Client: A tyrosine lies exposed on a beta sheet of oxidized purine nucleoside triphosphate hydrolase, with a histidine and a valine close by. That surface is my target, and I have a 64-residue helical minibinder for it.

Target: MDADLLGPPAPEVPDSLPVRGHAPGSGARVQKARAERRIGDLGRGSPGAEPGSGDPWGTMGAARLYTLVLVLQSQRVLLGMKKRGFGAGRWNGFGGKVQDGETIEDGAKRELQEESGLTVEALHKVGHIVFEFVGEPELMDVHIFCTDSVQGTPVESDEMRPQWFQLDQIPFADMWPDDSYWFPLLLQKKKFHGYFKFQGPNTILDYTLREVDKV

Starting binder: MKRVSEFSVARFMKILFKSENVNYEEYYEEVMKAFRSTPITSSAELWDFLFDILRRVLERRRRR

The two are predicted to dock like this:
């Protein structure tokens, strides 16, 4: 076990658990994905599935690919207030499910444009976190990107109300609780890999988070 | 003994190894042997265990 990745837990806000209300990209999308999955089998067909992984008997309960984009500049970060659905009322990065026929990075760019109106030429991989929610068979395989250069002005959408935050005023209390763990790494320009196990939207039962040289 | 953890090993391996384009089936028996001899008591510990193995596999492949 690499203690360095677990060494900078940032209890910068609440006590024994990370700040609840700020895992908007993970928690909100997971609950929405849960409902959608019960109606359709969208998690099985995610891009990146290998030919052998199409086995109808052996790969049920695999992961669904998601993206999360943080527009991070020298003194501020752009977040979106989730306006409806699961996780409404929490600040979040921009992202969503990766669609068939697009790369993960292309999905990240598309979701950023759809949710904020911004376009970007390049995204940089900064994190990879897998989320498990107790009672849900499908894991969330979240690929996290950062950029400091976007084109356009943030525009409110049906899903998100964008707002810039100074880096010392990030609203962790109103974000998903895992964000309190990895945002400090992001702000220090570190790359990270992790796994978080949730019970409901507010409780982290178990987690591991480590710095890595390559995402 | 957690038999569920053996199923979880396969599930977590598929995700981790697939993300690096590594065929998890090639390593499954070796991983299971190591898993059975390692006291792992939580999902996060299992994840770390598998991630460490994957890093060693990638490093071994890079040196070839």
């Amino acid at each position: 076990m690499d203690a360095d990745l677990l060494g900078p837990p940032a209890p910068e806000v609440p006590d024994s658990l990370p700040v609840r209300g700020h895992a908007p990209g993970s928690g909100a999308r997971v609950q929405k994905a849960r409902a959608e999955r019960r109606i359709g089998d969208l998690g099985r067909g995610s891009p990146g599935a290998e030919p052998g992984s199409g086995d109808p008997w052996g790969t049920m309960g695999a992961a669904r690919l998601y993206t999360l984009v943080l527009v991070l500049q020298s003194q501020r970060v752009l977040l979106g207030m989730k306006k409806r659905g699961f996780g409404a009322g929490r600040w979040n990065g921009f992202g969503g499910k990766v669609q068939d026929g697009e790369t993960i990075e292309d999905g990240a760019k598309r979701e950023l444009q759809e949710e904020s109106g911004l376009t970007v030429e390049a995204l940089h991989k900064v994190g990879h976190i897998v989320f498990e929610f107790v009672g849900e068979p499908e894991l969330m395989d979240v690929h996290i990107f950062c950029t400091d250069s976007v084109q356009g002005t943030p525009v409110e959408s049906d899903e998100m109300r964008p707002q810039w935050f100074q880096l010392d005023q990030i609203p962790f209390a109103d974000m998903w609780p895992d964000d309190s763990y990895w945002f400090p790494l992001l702000l220090q320009k570190k790359k990270f890999h992790g796994y978080f196990k949730f019970q409901g939207p507010n409780t982290i039962l178990d987690y591991t988070l480590r710095e890595v040289d390559k995402v | 003994m957690k038999r569920v953890s053996e199923f979880s090993v396969a599930r977590f391996m598929k995700i981790l190894f697939k993300s690096e384009n590594v065929n998890y089936e090639e390593y499954y028996e070796e991983v299971m042997k190591a898993f059975r001899s390692t006291p792992i008591t939580s999902s996060a510990e299992l994840w770390d265990f598998l991630f460490d193995i994957l890093r060693r596999v990638l490093e071994r492949r890079r040196r070839r």

How do they meet?

Consultant: Structures and outcomes here are computed, not measured, reflecting how a model rates each predicted interface. The tyrosine is target Y195. Binder W47, on helix 3, rests against it and target V130, H193 and T208. Binder D48 and D52 form salt bridges with target R210, while helix 1 covers target L139. Each variant is compared with the parent, the best design so far.

Client: What happens with F51L, D52L and R55E in helix 3?

Consultant: That variant ranks far lower. E55 turns a like-charge encounter with target R210 into a salt bridge, but the pose shifts and binder positions 48 and 52 lose theirs. The smaller L51 keeps target H193 while letting go of R210 and V212. These losses probably outweigh the new pairing.

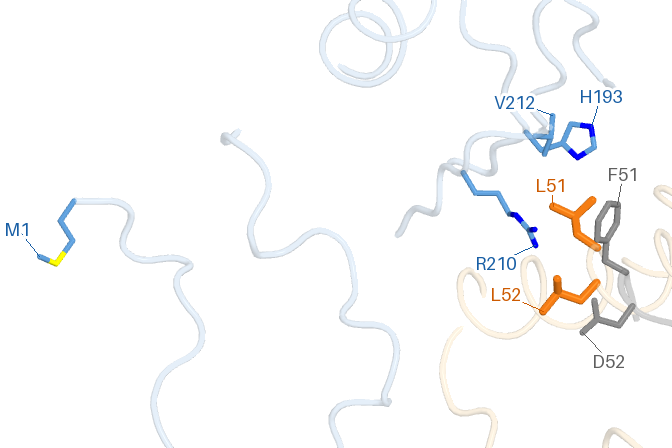
F51L and D52L near target H193, R210 and V212, with old side chains gray, new ones orange and target residues blue. Only one of the repeated predictions is pictured each time, with dashes for its possible hydrogen bonds; a bond that most other predictions lack is treated as absent in the text.

Client: And S43M with A44G, at the start of that helix?

Consultant: The pair is expected to reduce affinity greatly. In the parent, S43 hydrogen-bonds to target K197, A44 lies against target Y207 and T208, and both backbones bond to target D206. The variant cannot be placed reliably, so lost hydrogen bonding and a helix loosened by glycine are only possible explanations.

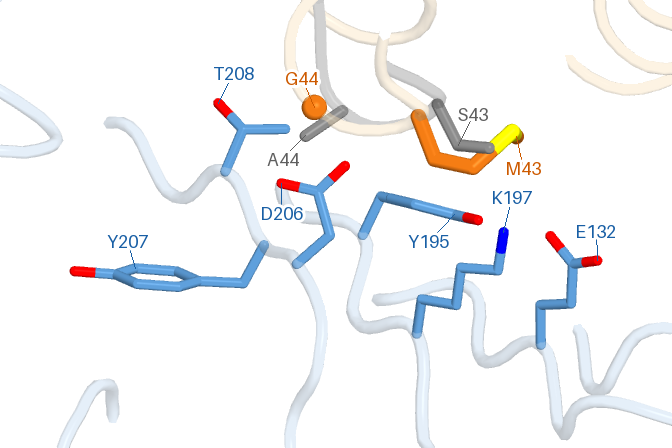
S43M and A44G laid onto the parent's pose, near target Y195, K197, D206 and T208.

Client: What about R11Y in helix 1 and S42N in the loop before helix 3?

Consultant: It scores far below the parent, with no dependable pose. Tyrosine cannot reproduce R11's salt bridge to target E132, and asparagine may disturb S42's hydrogen bond to target D206. Either could be responsible.

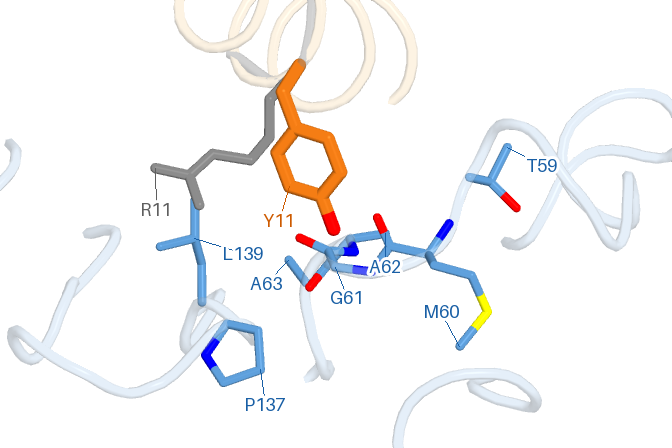
R11Y laid onto the parent's pose, near target G61, P137 and L139.

Client: How do A10Y and S43N fare?

Consultant: They rank higher and give us a new parent. A10 has no stable partner, whereas Y10 reaches target I39, D55 and W57, hydrogen-bonding to D55. N43 stays against target Y195 and trades bonds to K197 and D206 for one to E132. As the pose shifts, binder F7 also settles on target W57 and G61. Either substitution may supply the gain.

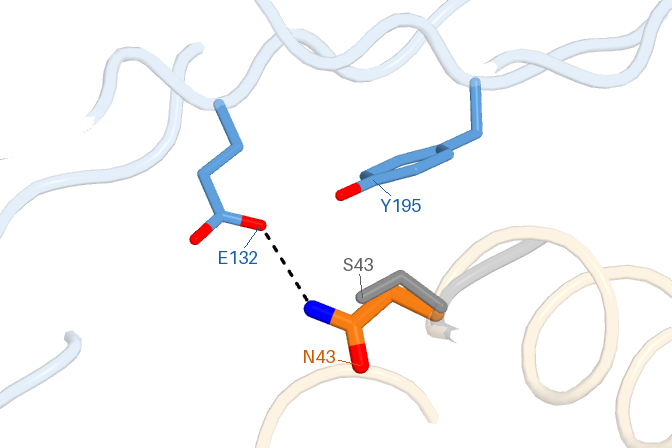
S43N beside target E132 and Y195, with the old binder laid onto the new pose.

Client: Suppose we add E6D and D48I?

Consultant: The variant ranks far lower, and its placement is uncertain. E6 only grazes target I39, but D48 hydrogen-bonds to target T208 and pairs with R210. Isoleucine can do neither, making it the likelier culprit.

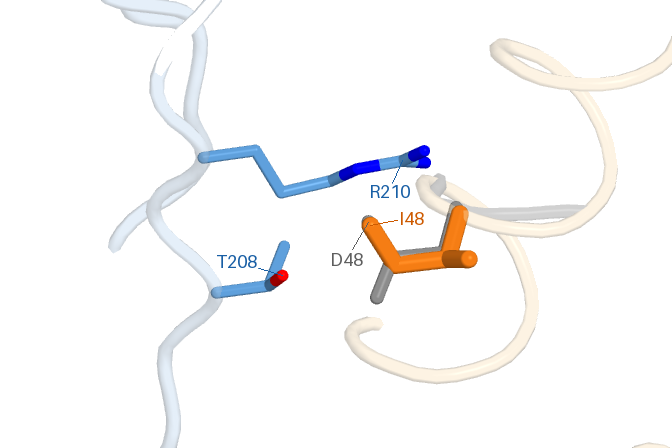
D48I laid onto the parent's pose, beside target T208 and R210.

Client: What do R11F, K14Y and F51N do together?

Consultant: They are expected to reduce affinity sharply. K14 merely brushes target D55, but R11 pairs with target E132, and F51 covers target H193, R210 and V212. Removing that charge and that ring plausibly hurts, though no trustworthy pose shows how.

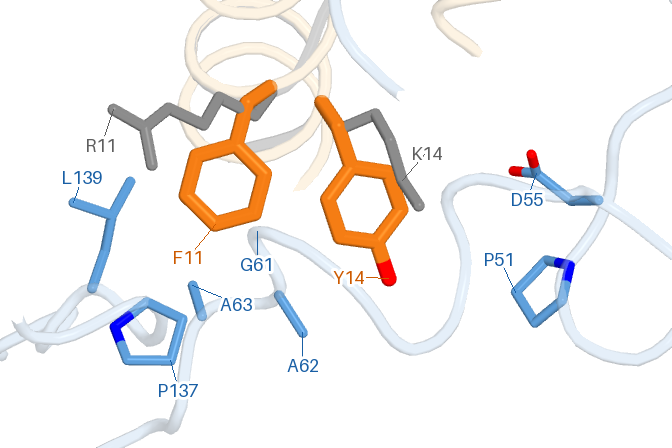
R11F and K14Y laid onto the parent's pose, near target D55, P137 and L139.

Client: And lengthening the acids, with D48E and D52E?

Consultant: That scores far below the parent. E48 keeps the hydrogen bond to target T208 and the salt bridge to R210, but E52 scarcely reaches that arginine. The binder shifts, and its A44 leaves target Y195. Side-chain length seems to matter even with charge conserved.

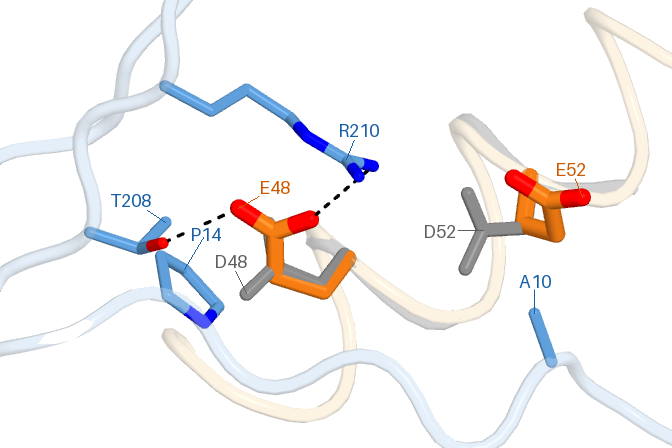
D48E and D52E near target T208 and R210, with the old binder laid onto the new pose.

Client: What about E20I in helix 1 and E25D in helix 2?

Consultant: This variant ranks far lower and adopts a different pose. E20 only skims target V215, and I20, E25 and D25 have no lasting target contact. The local contacts do not explain the drop.

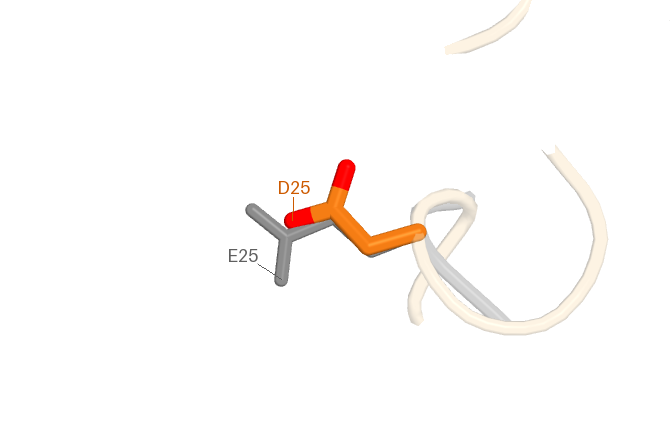
E25D with the old binder laid onto the new pose and no target residue close enough to draw.

Client: How about Y10N and I15F, both in helix 1?

Consultant: They score far below the parent. N10 gives up the tyrosine's contacts except for a light touch on target W57. F15 keeps target A63 and V130 and adds D141, but binder F12 comes off target L139, and binder A44 off Y195. The bulkier ring may be displacing its neighbors.

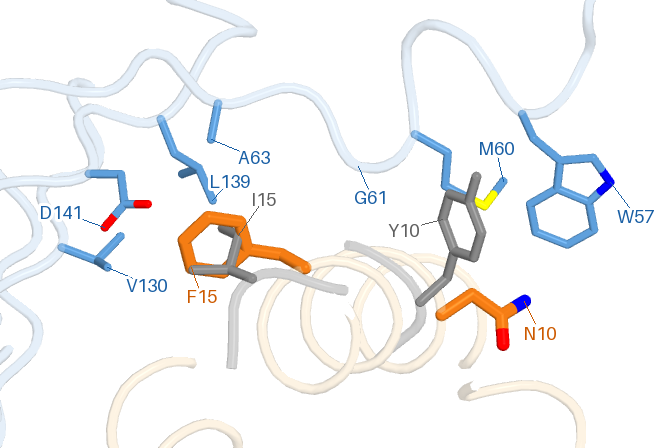
Y10N and I15F near target W57, A63, V130 and D141.

Client: What follows from F7M and W47K?

Consultant: They are expected to reduce affinity greatly, and no reliable pose emerges. F7 normally touches target W57 and G61. W47 spans the sheet around target Y195, hydrogen-bonding to H193 and the G194 backbone. A charged, flexible lysine probably suits that broad patch poorly.

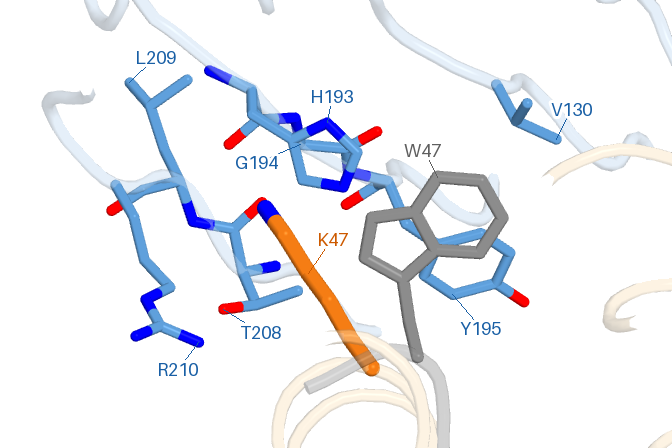
W47K laid onto the parent's pose, near target V130, H193, G194, Y195 and T208.

Client: And F7R with Y10L?

Consultant: This one scores above the parent and replaces it. The aromatic packing around target W57 largely disappears: R7 just grazes target M60, and L10 target W57. In the shifted pose, binder R11 gains a hydrogen bond to the backbone of target P137. The contacts hardly explain the gain, but those rings appear dispensable.

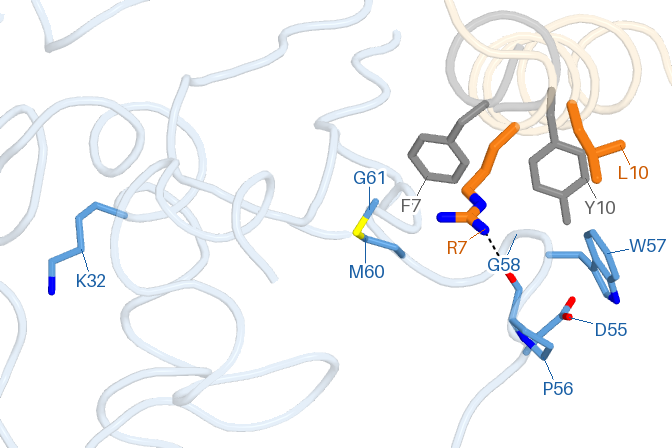
F7R and Y10L near target D55, W57, M60 and G61.

Client: What about K18R, E29D and W47F?

Consultant: The variant ranks lower. R18 gains contact with target L65, while position 29 stays off the interface. F47 touches the same residues as tryptophan but lacks its ring NH, losing the hydrogen bonds to target H193 and G194. That loss, or the smaller ring, may account for the decline.

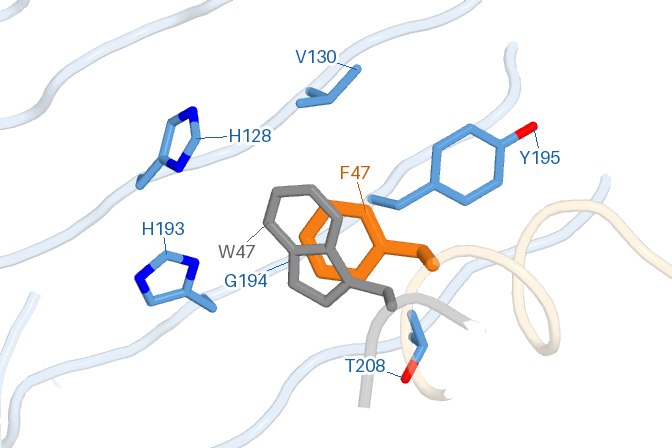
W47F among target V130, H193, G194, Y195 and T208.

Client: How do F12L, E20R and R55Y turn out?

Consultant: They are expected to enhance affinity, and all carry forward. R55 sits near the like-charged target R210, whereas Y55 lies against target H128, H193 and V215 and hydrogen-bonds to H128. R20 also meets target H128, despite the positive K125 nearby. L12 gives up the phenylalanine's contacts with target L139 and Y195, and the shifted binder gains hydrogen bonds from S19 to target H128 and D141. Engaging this histidine plausibly helps, though no substitution can take sole credit.

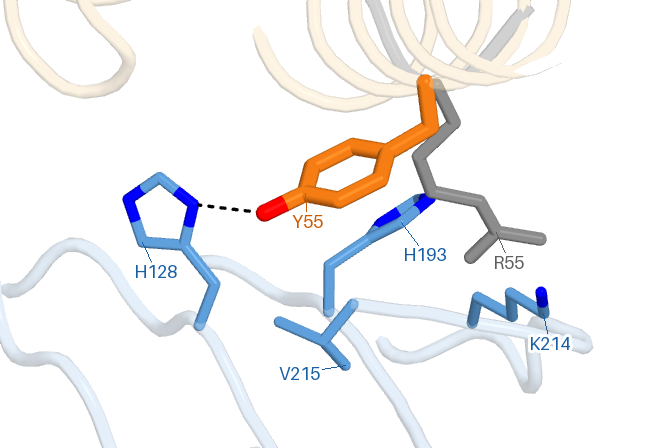
R55Y near target H128, H193, K214 and V215, with the old binder laid onto the new pose.

Client: What if we make W47Y and F51Y?

Consultant: The result scores below the parent. In that parent, W47 covers target V130, L139 and Y195, and F51 covers target H128, V130, H193 and G194. The variant docks differently: Y47 hydrogen-bonds to target H193, and Y51 moves toward target R210 and V212. Both leave target V130, which may prefer rings without hydroxyls.

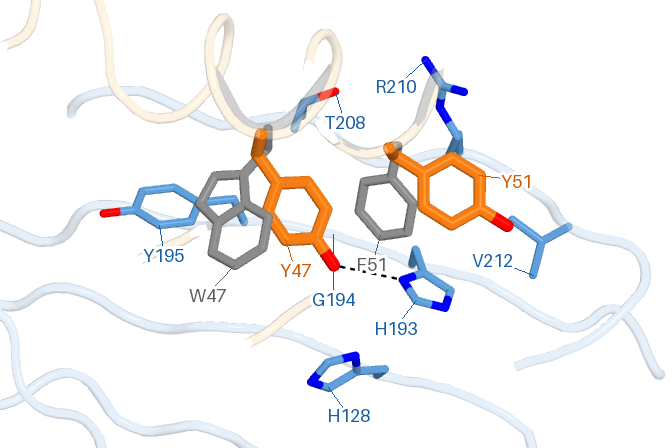
W47Y and F51Y near target H193, Y195, R210 and V212, with the old binder laid onto the new pose.

Client: And R20P with D48E?

Consultant: That ranks far lower. P20 loses target H128, and proline may distort helix 1. E48 still touches target T208 but has no salt bridge to R210. Glutamate keeps that bridge in the earlier variant, so the loss may reflect this shifted pose, which also breaks the bond from binder S19 to target H128.

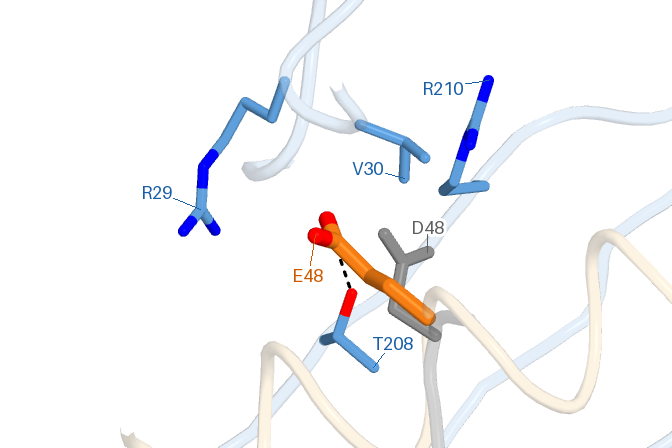
D48E beside target T208 and R210, with the old binder laid onto the new pose.

Client: What do K18S, R20L and R62Y give?

Consultant: They are expected to reduce affinity substantially. Position 18 has no regular partner either way. L20 moves from target H128 to H143, and binder S19 again loses its bond to H128. Y62 abandons the arginine's contact with target K214 and its hydrogen bond to the V215 backbone. Both edges of the interface may be loosening.

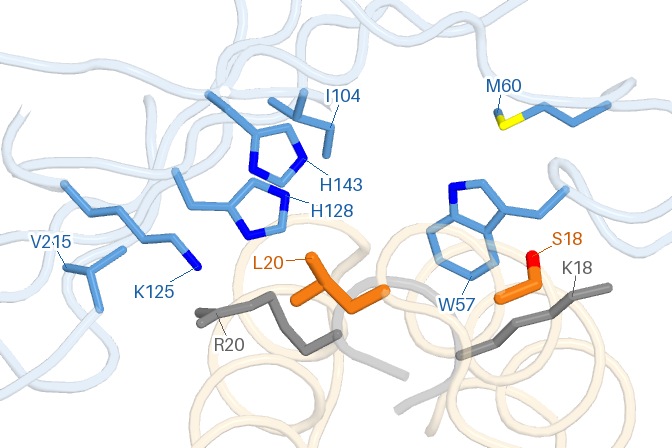
R20L and K18S with target K125, H128 and H143.

Client: How about D48S, F51H and R62V?

Consultant: The variant scores far below the parent and takes a different pose. S48 hydrogen-bonds to target R210 but cannot form a salt bridge. H51 retains only target H193 from the phenylalanine's patch, and V62 leaves the target's C-terminus. Lost charge pairing and thinner packing could both contribute.

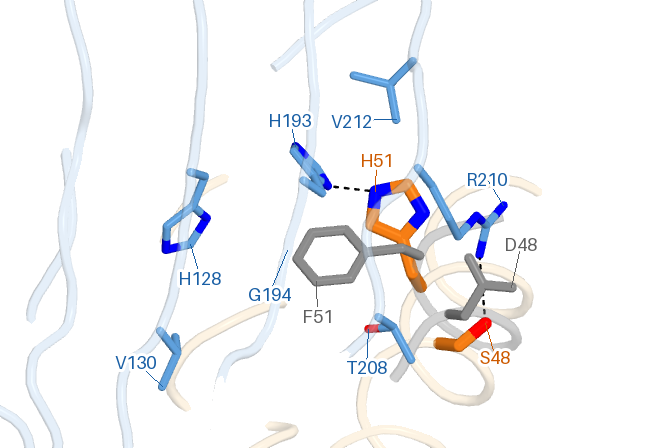
F51H and D48S near target H128, V130, H193, T208 and R210.

Client: Which design comes out best overall?

Consultant: The one carrying F7R, A10L, F12L, E20R, S43N and R55Y. It ranks far higher than the start, and its interface is predicted with confidence.

Final binder: MKRVSERSVLRLMKILFKSRNVNYEEYYEEVMKAFRSTPITSNAELWDFLFDILYRVLERRRRR

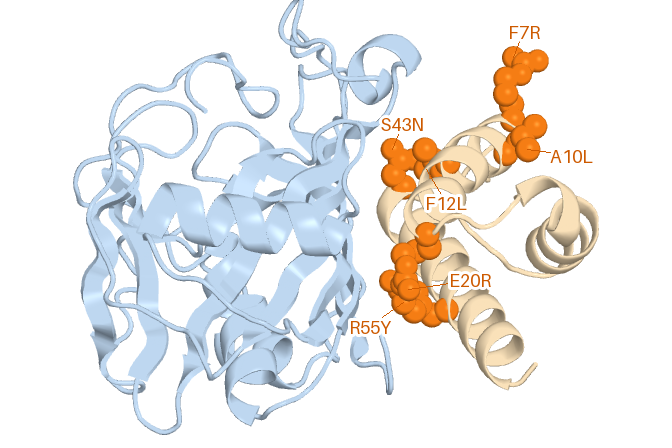
The final complex, with the target pale blue, the binder pale orange and side chains that differ from the start as orange spheres.

Client: So what does this target want from a binder?

Consultant: The predictions favor an aromatic stripe along binder helix 3: W47 over target V130, L139 and Y195, then F51 and Y55 against target H128 and H193. Beside it, they favor a small A44 against target Y195 and D206, and a short acid, D48, paired with target R210. Binder R62 reaches the target's C-terminal K214 and V215.

On helix 1, they favor a nonpolar I15 against target A62, a small polar S19 bonding to target H128, D141 and H143, and a long R20 alongside H128. Rings at binder positions 7, 10 and 12 appear unnecessary.

They disfavor variants that replace binder W47, D48 or F51, even conservatively, remove the arginines at 20 or 62, or put glycine or proline into the contacting helices. Because the substitutions come in groups, each single-position preference remains an inference.